Minibinder design against a Bacteroidales hydroxymyristoyl-ACP dehydratase

Target, the dehydratase: MMLLNDFYQITEQASQAFRIRLNPAHEIYRAHFPGQPITPGVCQIQLVTELLSQLLDAEATLTDCKNVKYLSVVRPEETPELTVRFAKLACEEDTCRASVVLEDGDRVFSKMSLTCHVVRRHTDLQ

Starting minibinder, 63 residues: MIDLSKKTIKEAEELFKEFGATPEEKAIVFGLVGEYNVPLKTFKKLWELLEVLIERNKEEEQQ

Modelled complex:
Amino acid sequence: MMLLNDFYQITEQASQAFRIRLNPAHEIYRAHFPGQPITPGVCQIQLVTELLSQLLDAEATLTDCKNVKYLSVVRPEETPELTVRFAKLACEEDTCRASVVLEDGDRVFSKMSLTCHVVRRHTDLQ
Amino acid sequence: MIDLSKKTIKEAEELFKEFGATPEEKAIVFGLVGEYNVPLKTFKKLWELLEVLIERNKEEEQQ
Repeated sequence: MMLLNDFYQITEQASQAFRIRLNPAHEIYRAHFPGQPITPGVCQIQLVTELLSQLLDAEATLTDCKNVKYLSVVRPEETPELTVRFAKLACEEDTCRASVVLEDGDRVFSKMSLTCHVVRRHTDLQ
Repeated sequence: MIDLSKKTIKEAEELFKEFGATPEEKAIVFGLVGEYNVPLKTFKKLWELLEVLIERNKEEEQQ
């Protein structure tokens, strides 16, 4: 399931960071949880993976997510916008490793370390 | 007044338990405070659990 432009949208992009707006009316939030929308932890991992693909202009596929720290619950009605910051990014051939922070102002919601396989489109070799 | 948010959370926990989710796995889906490792196999399992919750909720909304 792709979340970009459905569950959230990008409102601003910097060199290694994105500002995003969550969609509190999304079917995920209606199910998780009715009357009390809470951003699922797996959705945080998924949207970070999607944003890495945008940052690299390539298809990044999750291989591993280590040291995931959920520090504060994300409630889209309280915090409709977040900054996703790629604090470290190291790519070697078809493997990228990233350290990522989800935050809003002084508030840090989560931190995670991603390892992704990166696939370039074959037609890009023209 | 009944706290519907607590009832729906307990129902999701029971559903995830029925599908074999451990307490840690449920906490990762919910995004509860904690530290976790989420290898690809675990991520795929937890994504499936979220999809089951969404589908069940859609069925209830259509009644």

The site has a helix-and-loop surface beside an exposed strand. Binder helix 1 lies against target Phe33 and Pro34, while helix 2 makes backbone hydrogen bonds with target Gly41. The binder's strand pairs with the target from Cys65 to Tyr70. Helix 3 covers target Val42, Ile45 and Gln46, then continues to salt bridges with target Glu27 and Arg30.

All structures and changes in binding described here are computed, not measured. Each mutant carries substitutions in the running best binder, initially the starting sequence.

1. L50K greatly decreases predicted affinity. Binder Leu50, in helix 3, rests on target Pro40, whereas the lysine lies against target Val42 and Cys43. Placing a charge among these nonpolar residues is probably costly. The starting design remains the running best.

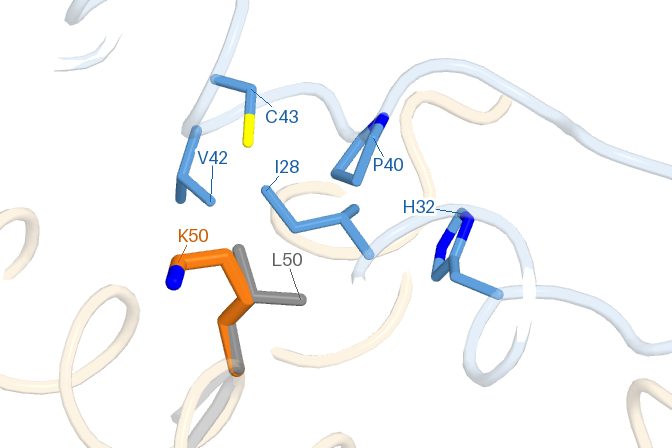
L50K beside target Pro40, Val42 and Cys43, with the old side chain gray, the new one orange and target residues blue. Here and below, any dashes link polar atoms that lie close in one sampled model; the text follows the consensus of the predictions, so the two can differ.

2. L40V leaves predicted affinity about the same. In helix 3, binder Leu40 only grazes target Leu62 and Thr63, and valine sits more firmly against both. The closer contact brings no evident benefit, so leucine stays.

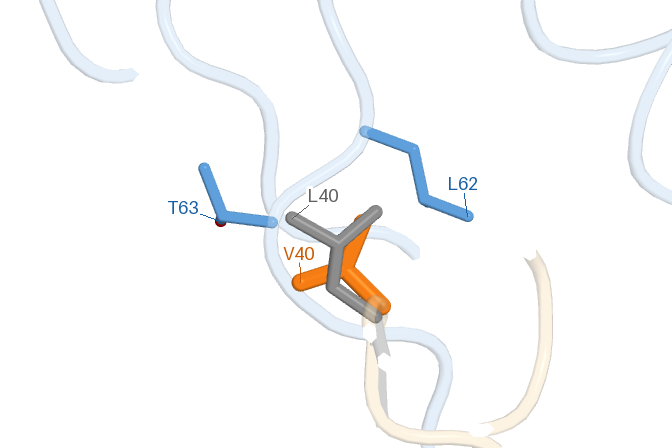
L40V with target Leu62 and Thr63.

3. G31A+W47M is predicted to improve binding. The binder's loop glycine only skims target Gly41, Tyr70 and Val73, while alanine adds a methyl group that meets the Tyr70 ring. In helix 3, methionine keeps the tryptophan's contacts with target Met1, Val42 and Gln46 but gives up Leu3 and Cys43, and binder Glu51 now reaches target Met1. The added methyl, the more flexible methionine or both could be responsible. This mutant becomes the running best.

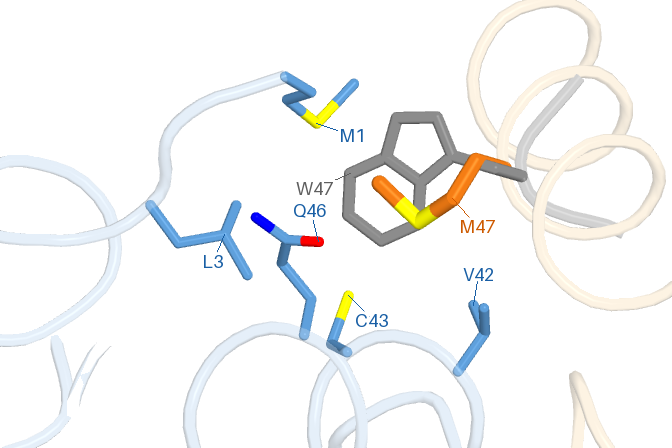
W47M among target Met1, Leu3, Val42, Cys43 and Gln46.

4. With F30W, predicted affinity decreases. Either ring at this helix 2 position contacts target Phe33, but with tryptophan present, binder Ile9 loses its own contact with Phe33. The larger indole may crowd the side chains gathered there. Binder Phe30 is retained.

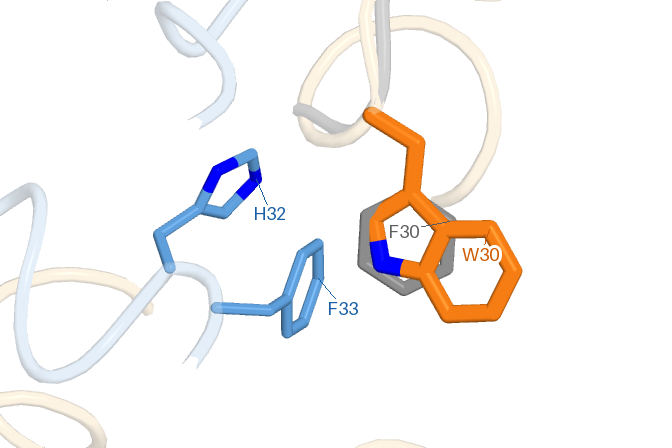
F30W next to target His32 and Phe33.

5. I9V increases predicted affinity. Valine, one carbon smaller, preserves this helix 1 position's contact with target Phe33, and binder Ile2 now joins it on that ring. The smaller side chain may let its neighbors settle more closely. I9V is carried forward alongside G31A+W47M.

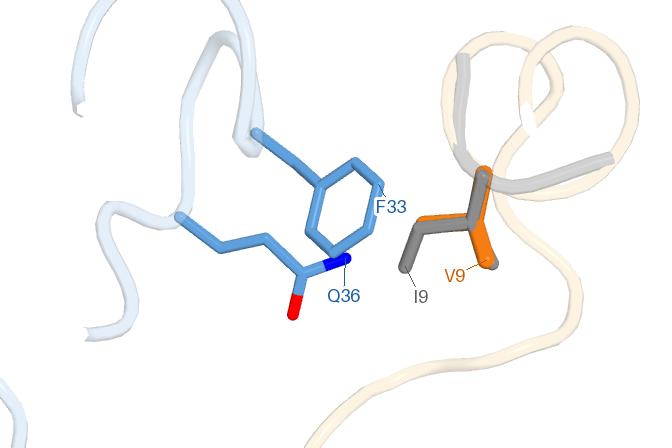
I9V with target Phe33 and Gln36.

6. E35R+K58E is predicted to impair binding severely. In the running best, Glu35 of the binder's strand lies against target Lys69, and Lys58 of helix 3 forms a salt bridge with target Glu27. The mutant cannot be placed reliably, so its contacts are unknown. Each reversal would bring like charges together, though their separate costs cannot be told. Neither is kept.

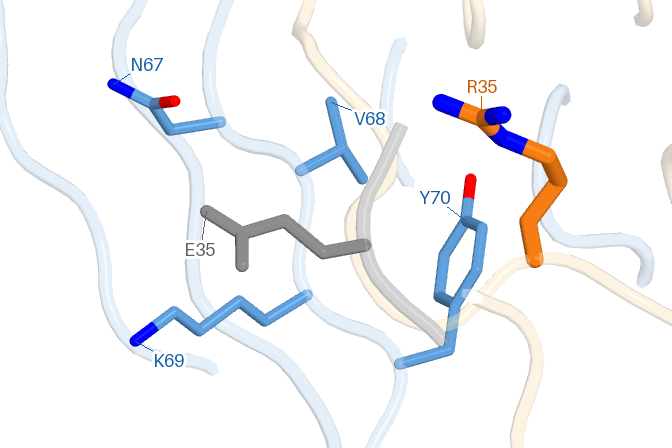
E35R overlaid on the earlier design's pose, near target Asn67, Val68, Lys69 and Tyr70.

7. I54R causes a large decrease in predicted affinity. Binder Ile54, in helix 3, nestles against target Glu27 and Ile28. Arginine might seem a good partner for the glutamate, but no dependable bound arrangement emerges. A compact nonpolar side chain probably suits this spot better, and isoleucine stays.

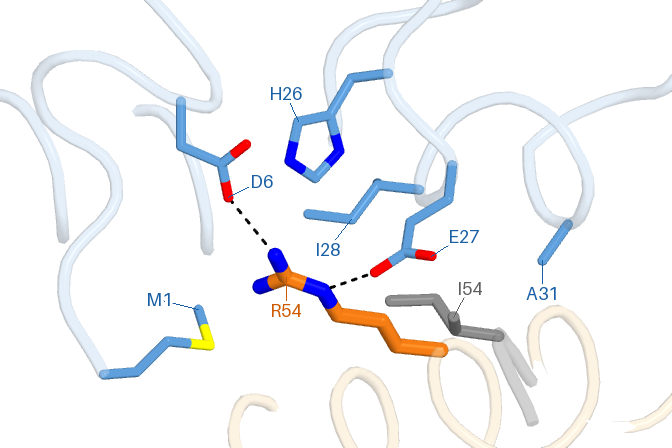
I54R with nearby target residues, including Glu27, Ile28 and Ala31.

8. I2L makes little difference to predicted affinity. Near the binder's N terminus, leucine keeps the isoleucine's contacts with target Phe33 and Ile38 and adds Gln36. The two hydrophobic isomers appear interchangeable here, and the running best is unchanged.

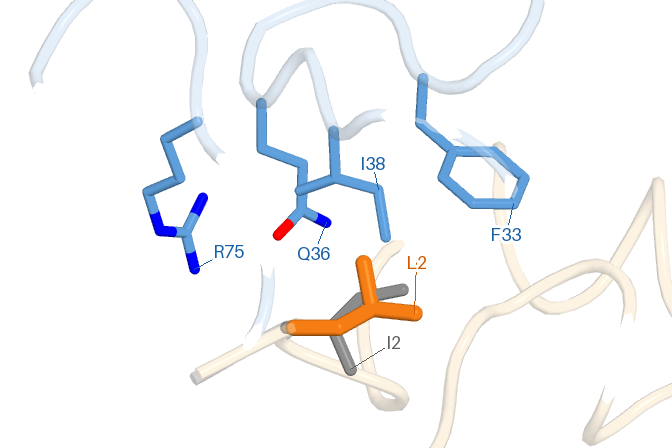
I2L beside target Phe33, Gln36 and Ile38.

9. I28V+V29I has a roughly neutral effect on predicted binding. Both helix 2 positions keep their backbone hydrogen bonds with target Gly41. Binder residue 28 still touches target Tyr70, and residue 29 still bonds to target His32, although binder Leu50 loses contact with target Ile28. Reliance on backbone bonds may explain the tolerance for these similar side chains. The pair is not adopted.

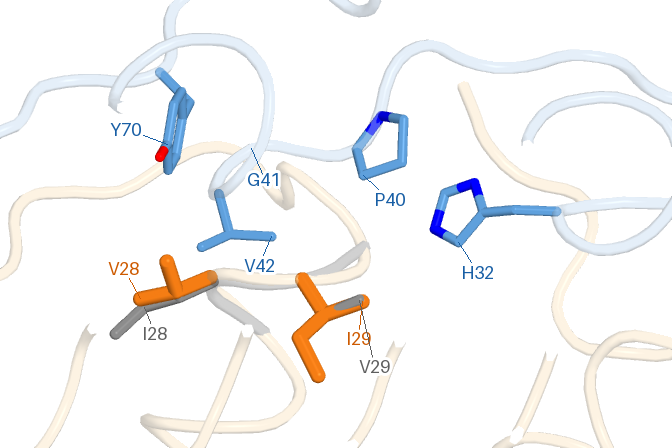
I28V+V29I near target His32, Gly41 and Tyr70.

10. Predicted affinity decreases with A12E+L32A. In helix 1, glutamate contacts target Phe33 as alanine does, while binder loop residue 32 only brushes target Tyr70 in either form. Binder Ile2 leaves target Phe33 and Ile38, and binder Met1 loses its hydrogen bond to target Arg75. A new salt bridge from binder Glu35 to target Lys69 does not offset the decrease. Charge beside Phe33 is a plausible cause, but neither substitution is tested alone. Both are dropped.

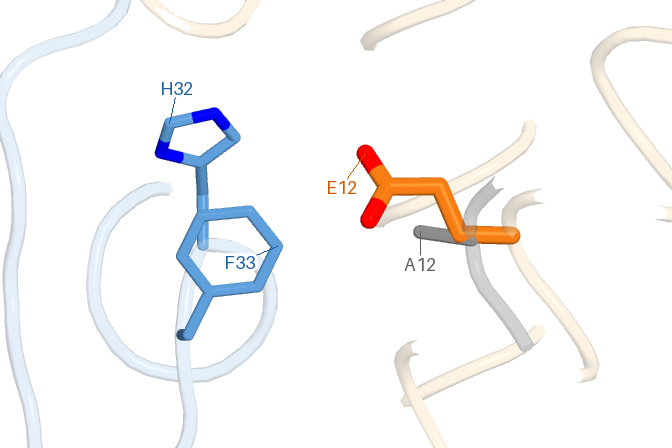
A12E next to target His32 and Phe33.

11. A31I is predicted to impair binding greatly. Where the binder's loop alanine touches target Tyr70, isoleucine instead presses against target Ile38, Thr39, Pro40 and Gly41. The backbone hydrogen bond between binder Val29 and target Gly41 disappears, suggesting that the branched side chain wedges the chains apart. Alanine remains.

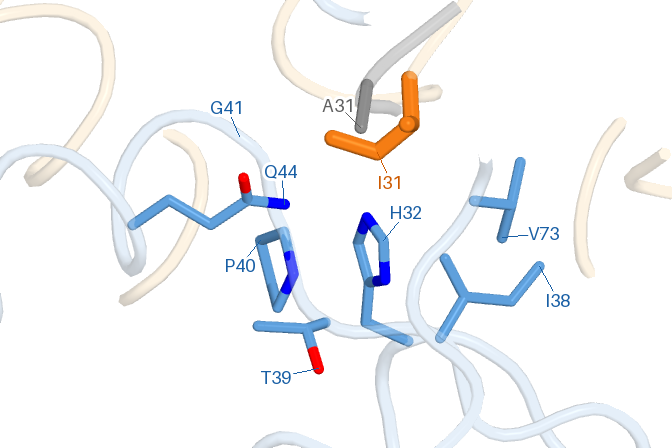
A31I among target Ile38, Thr39, Pro40 and Gly41.

12. I2T+L53Y sharply decreases predicted affinity. Threonine finds no lasting contact, whereas binder Ile2 covers target Phe33 and Ile38. In helix 3, tyrosine still touches target Ala31 and adds a hydrogen bond to its backbone, but lacks the leucine's contact with target His32. Binder Met1 and Asp3 also lose their bonds to target Arg75 and Gln36. A loosened N terminus, the bulkier ring or both may be to blame, and the running best stands.

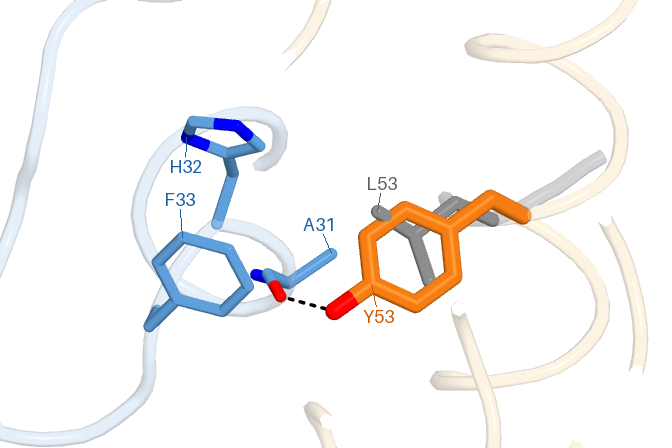
L53Y with target Ala31, His32 and Phe33.

13. M1Q leaves predicted affinity essentially unchanged. The binder's first residue bonds to target Arg75 through its backbone in both versions, which probably explains why the side chain matters little. Methionine is kept.

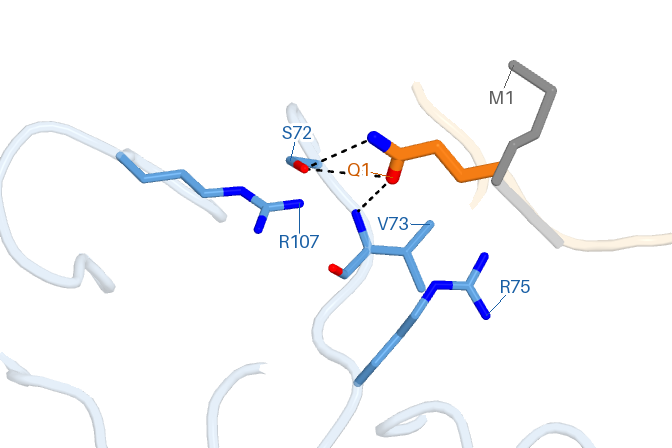
M1Q near target Ser72, Val73, Arg75 and Arg107.

14. V9R is predicted to impair binding. Arginine still contacts target Phe33, and its helix 1 neighbors Ser5 and Thr8 gain contacts with target Gln36 and Phe33, respectively. However, binder Ile2 comes off target Phe33 and Ile38, and binder Met1 releases target Arg75. The long, charged side chain seems to displace the binder's N terminus. Valine stays.

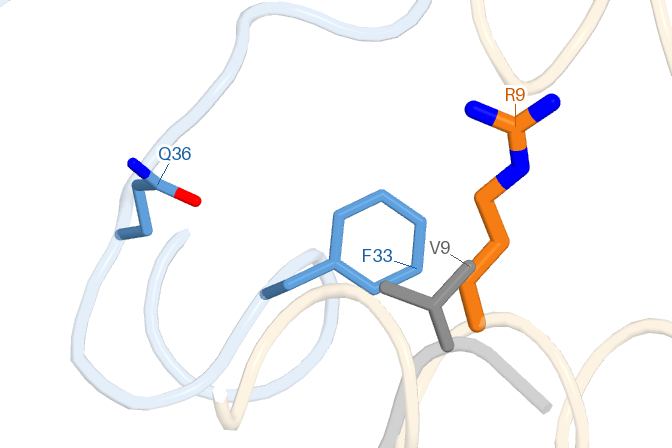
V9R beside target Phe33 and Gln36.

15. With I28Q+M47Y, predicted affinity decreases steeply. In helix 2, glutamine preserves the backbone bond with target Gly41, but both it and binder Ala31 lack the earlier contacts with target Tyr70. In helix 3, tyrosine keeps target Met1 and Val42 as partners, adding Gln46 and a hydrogen bond to the Met1 backbone, while binder Glu51 loses touch with that methionine. Uncovering Tyr70 or forcing in a rigid ring could each contribute. The pair is discarded.

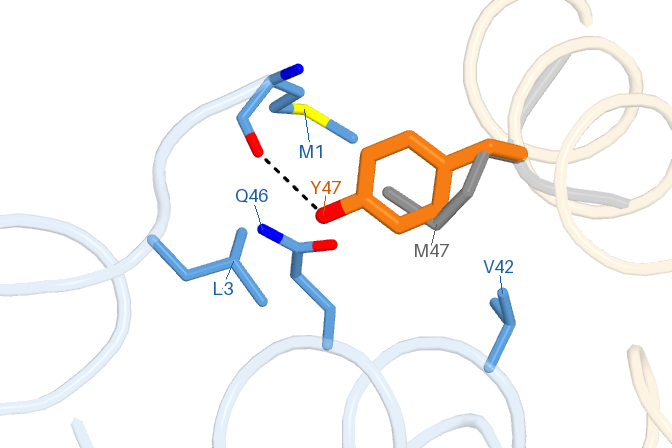
M47Y among target Met1, Leu3, Val42 and Gln46.

16. F30N decreases predicted affinity. This helix 2 position trades aromatic contact with target Phe33 for a hydrogen bond to target His32. Binder Val29 loses its own bond to His32, and binder Ile28 parts from target Tyr70. The new polar contact apparently cannot repay those losses, so phenylalanine remains.

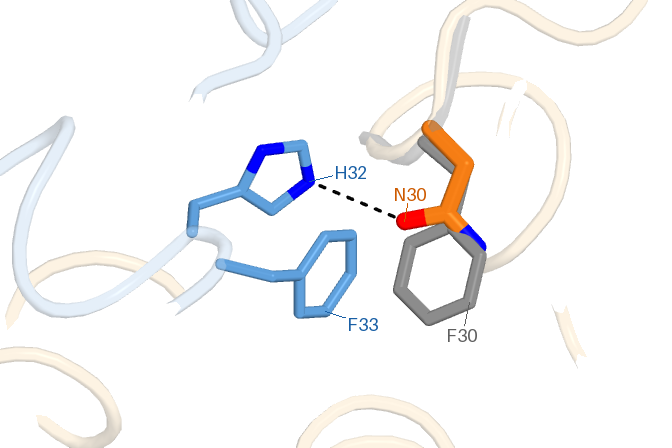
F30N with target His32 and Phe33.

The best design overall is mutant 5, carrying I9V+G31A+W47M. Its predicted affinity is far higher than that of the starting design, and its interface is modelled with confidence.

Final sequence: MIDLSKKTVKEAEELFKEFGATPEEKAIVFALVGEYNVPLKTFKKLMELLEVLIERNKEEEQQ

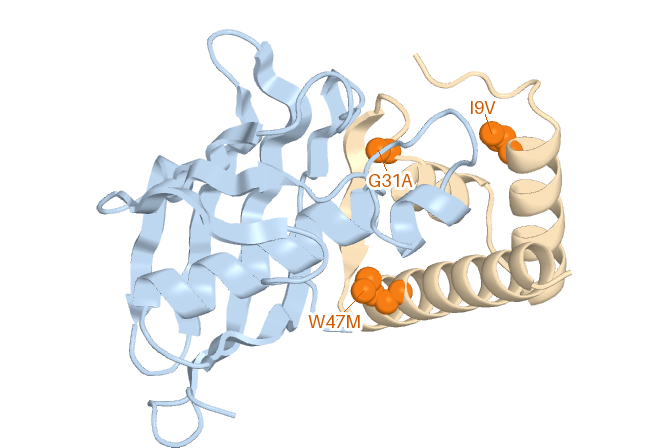
The whole final complex, with the target pale blue, the binder pale orange and the side chains of I9V+G31A+W47M as orange spheres.

The predictions favor a closely fitted nonpolar cluster around target Phe33. On the binder, that means isoleucine or leucine at position 2, valine at 9 and phenylalanine at 30, where both tryptophan and asparagine fare worse. Alanine at 12 belongs to the same cluster, though it is changed only as part of a pair.

In the middle of the site, the favored designs keep backbone hydrogen bonds from binder residues 28 and 29 to target Gly41, along with the strand pairing of binder residues 34 to 38. They place a branched nonpolar residue at 28 and a small alanine at 31 against target Tyr70. Along binder helix 3, the predictions favor hydrophobic Leu50 and Ile54. Support for binder Met47 and Leu53, and for Glu35 and Lys58 facing opposite target charges, comes only from paired substitutions.

The changes to avoid, by these predictions, are charges at nonpolar contacts, like charges facing each other, and extra bulk at binder positions 9, 30 and 31. An added contact or hydrogen bond is a poor guide unless the surrounding ones survive.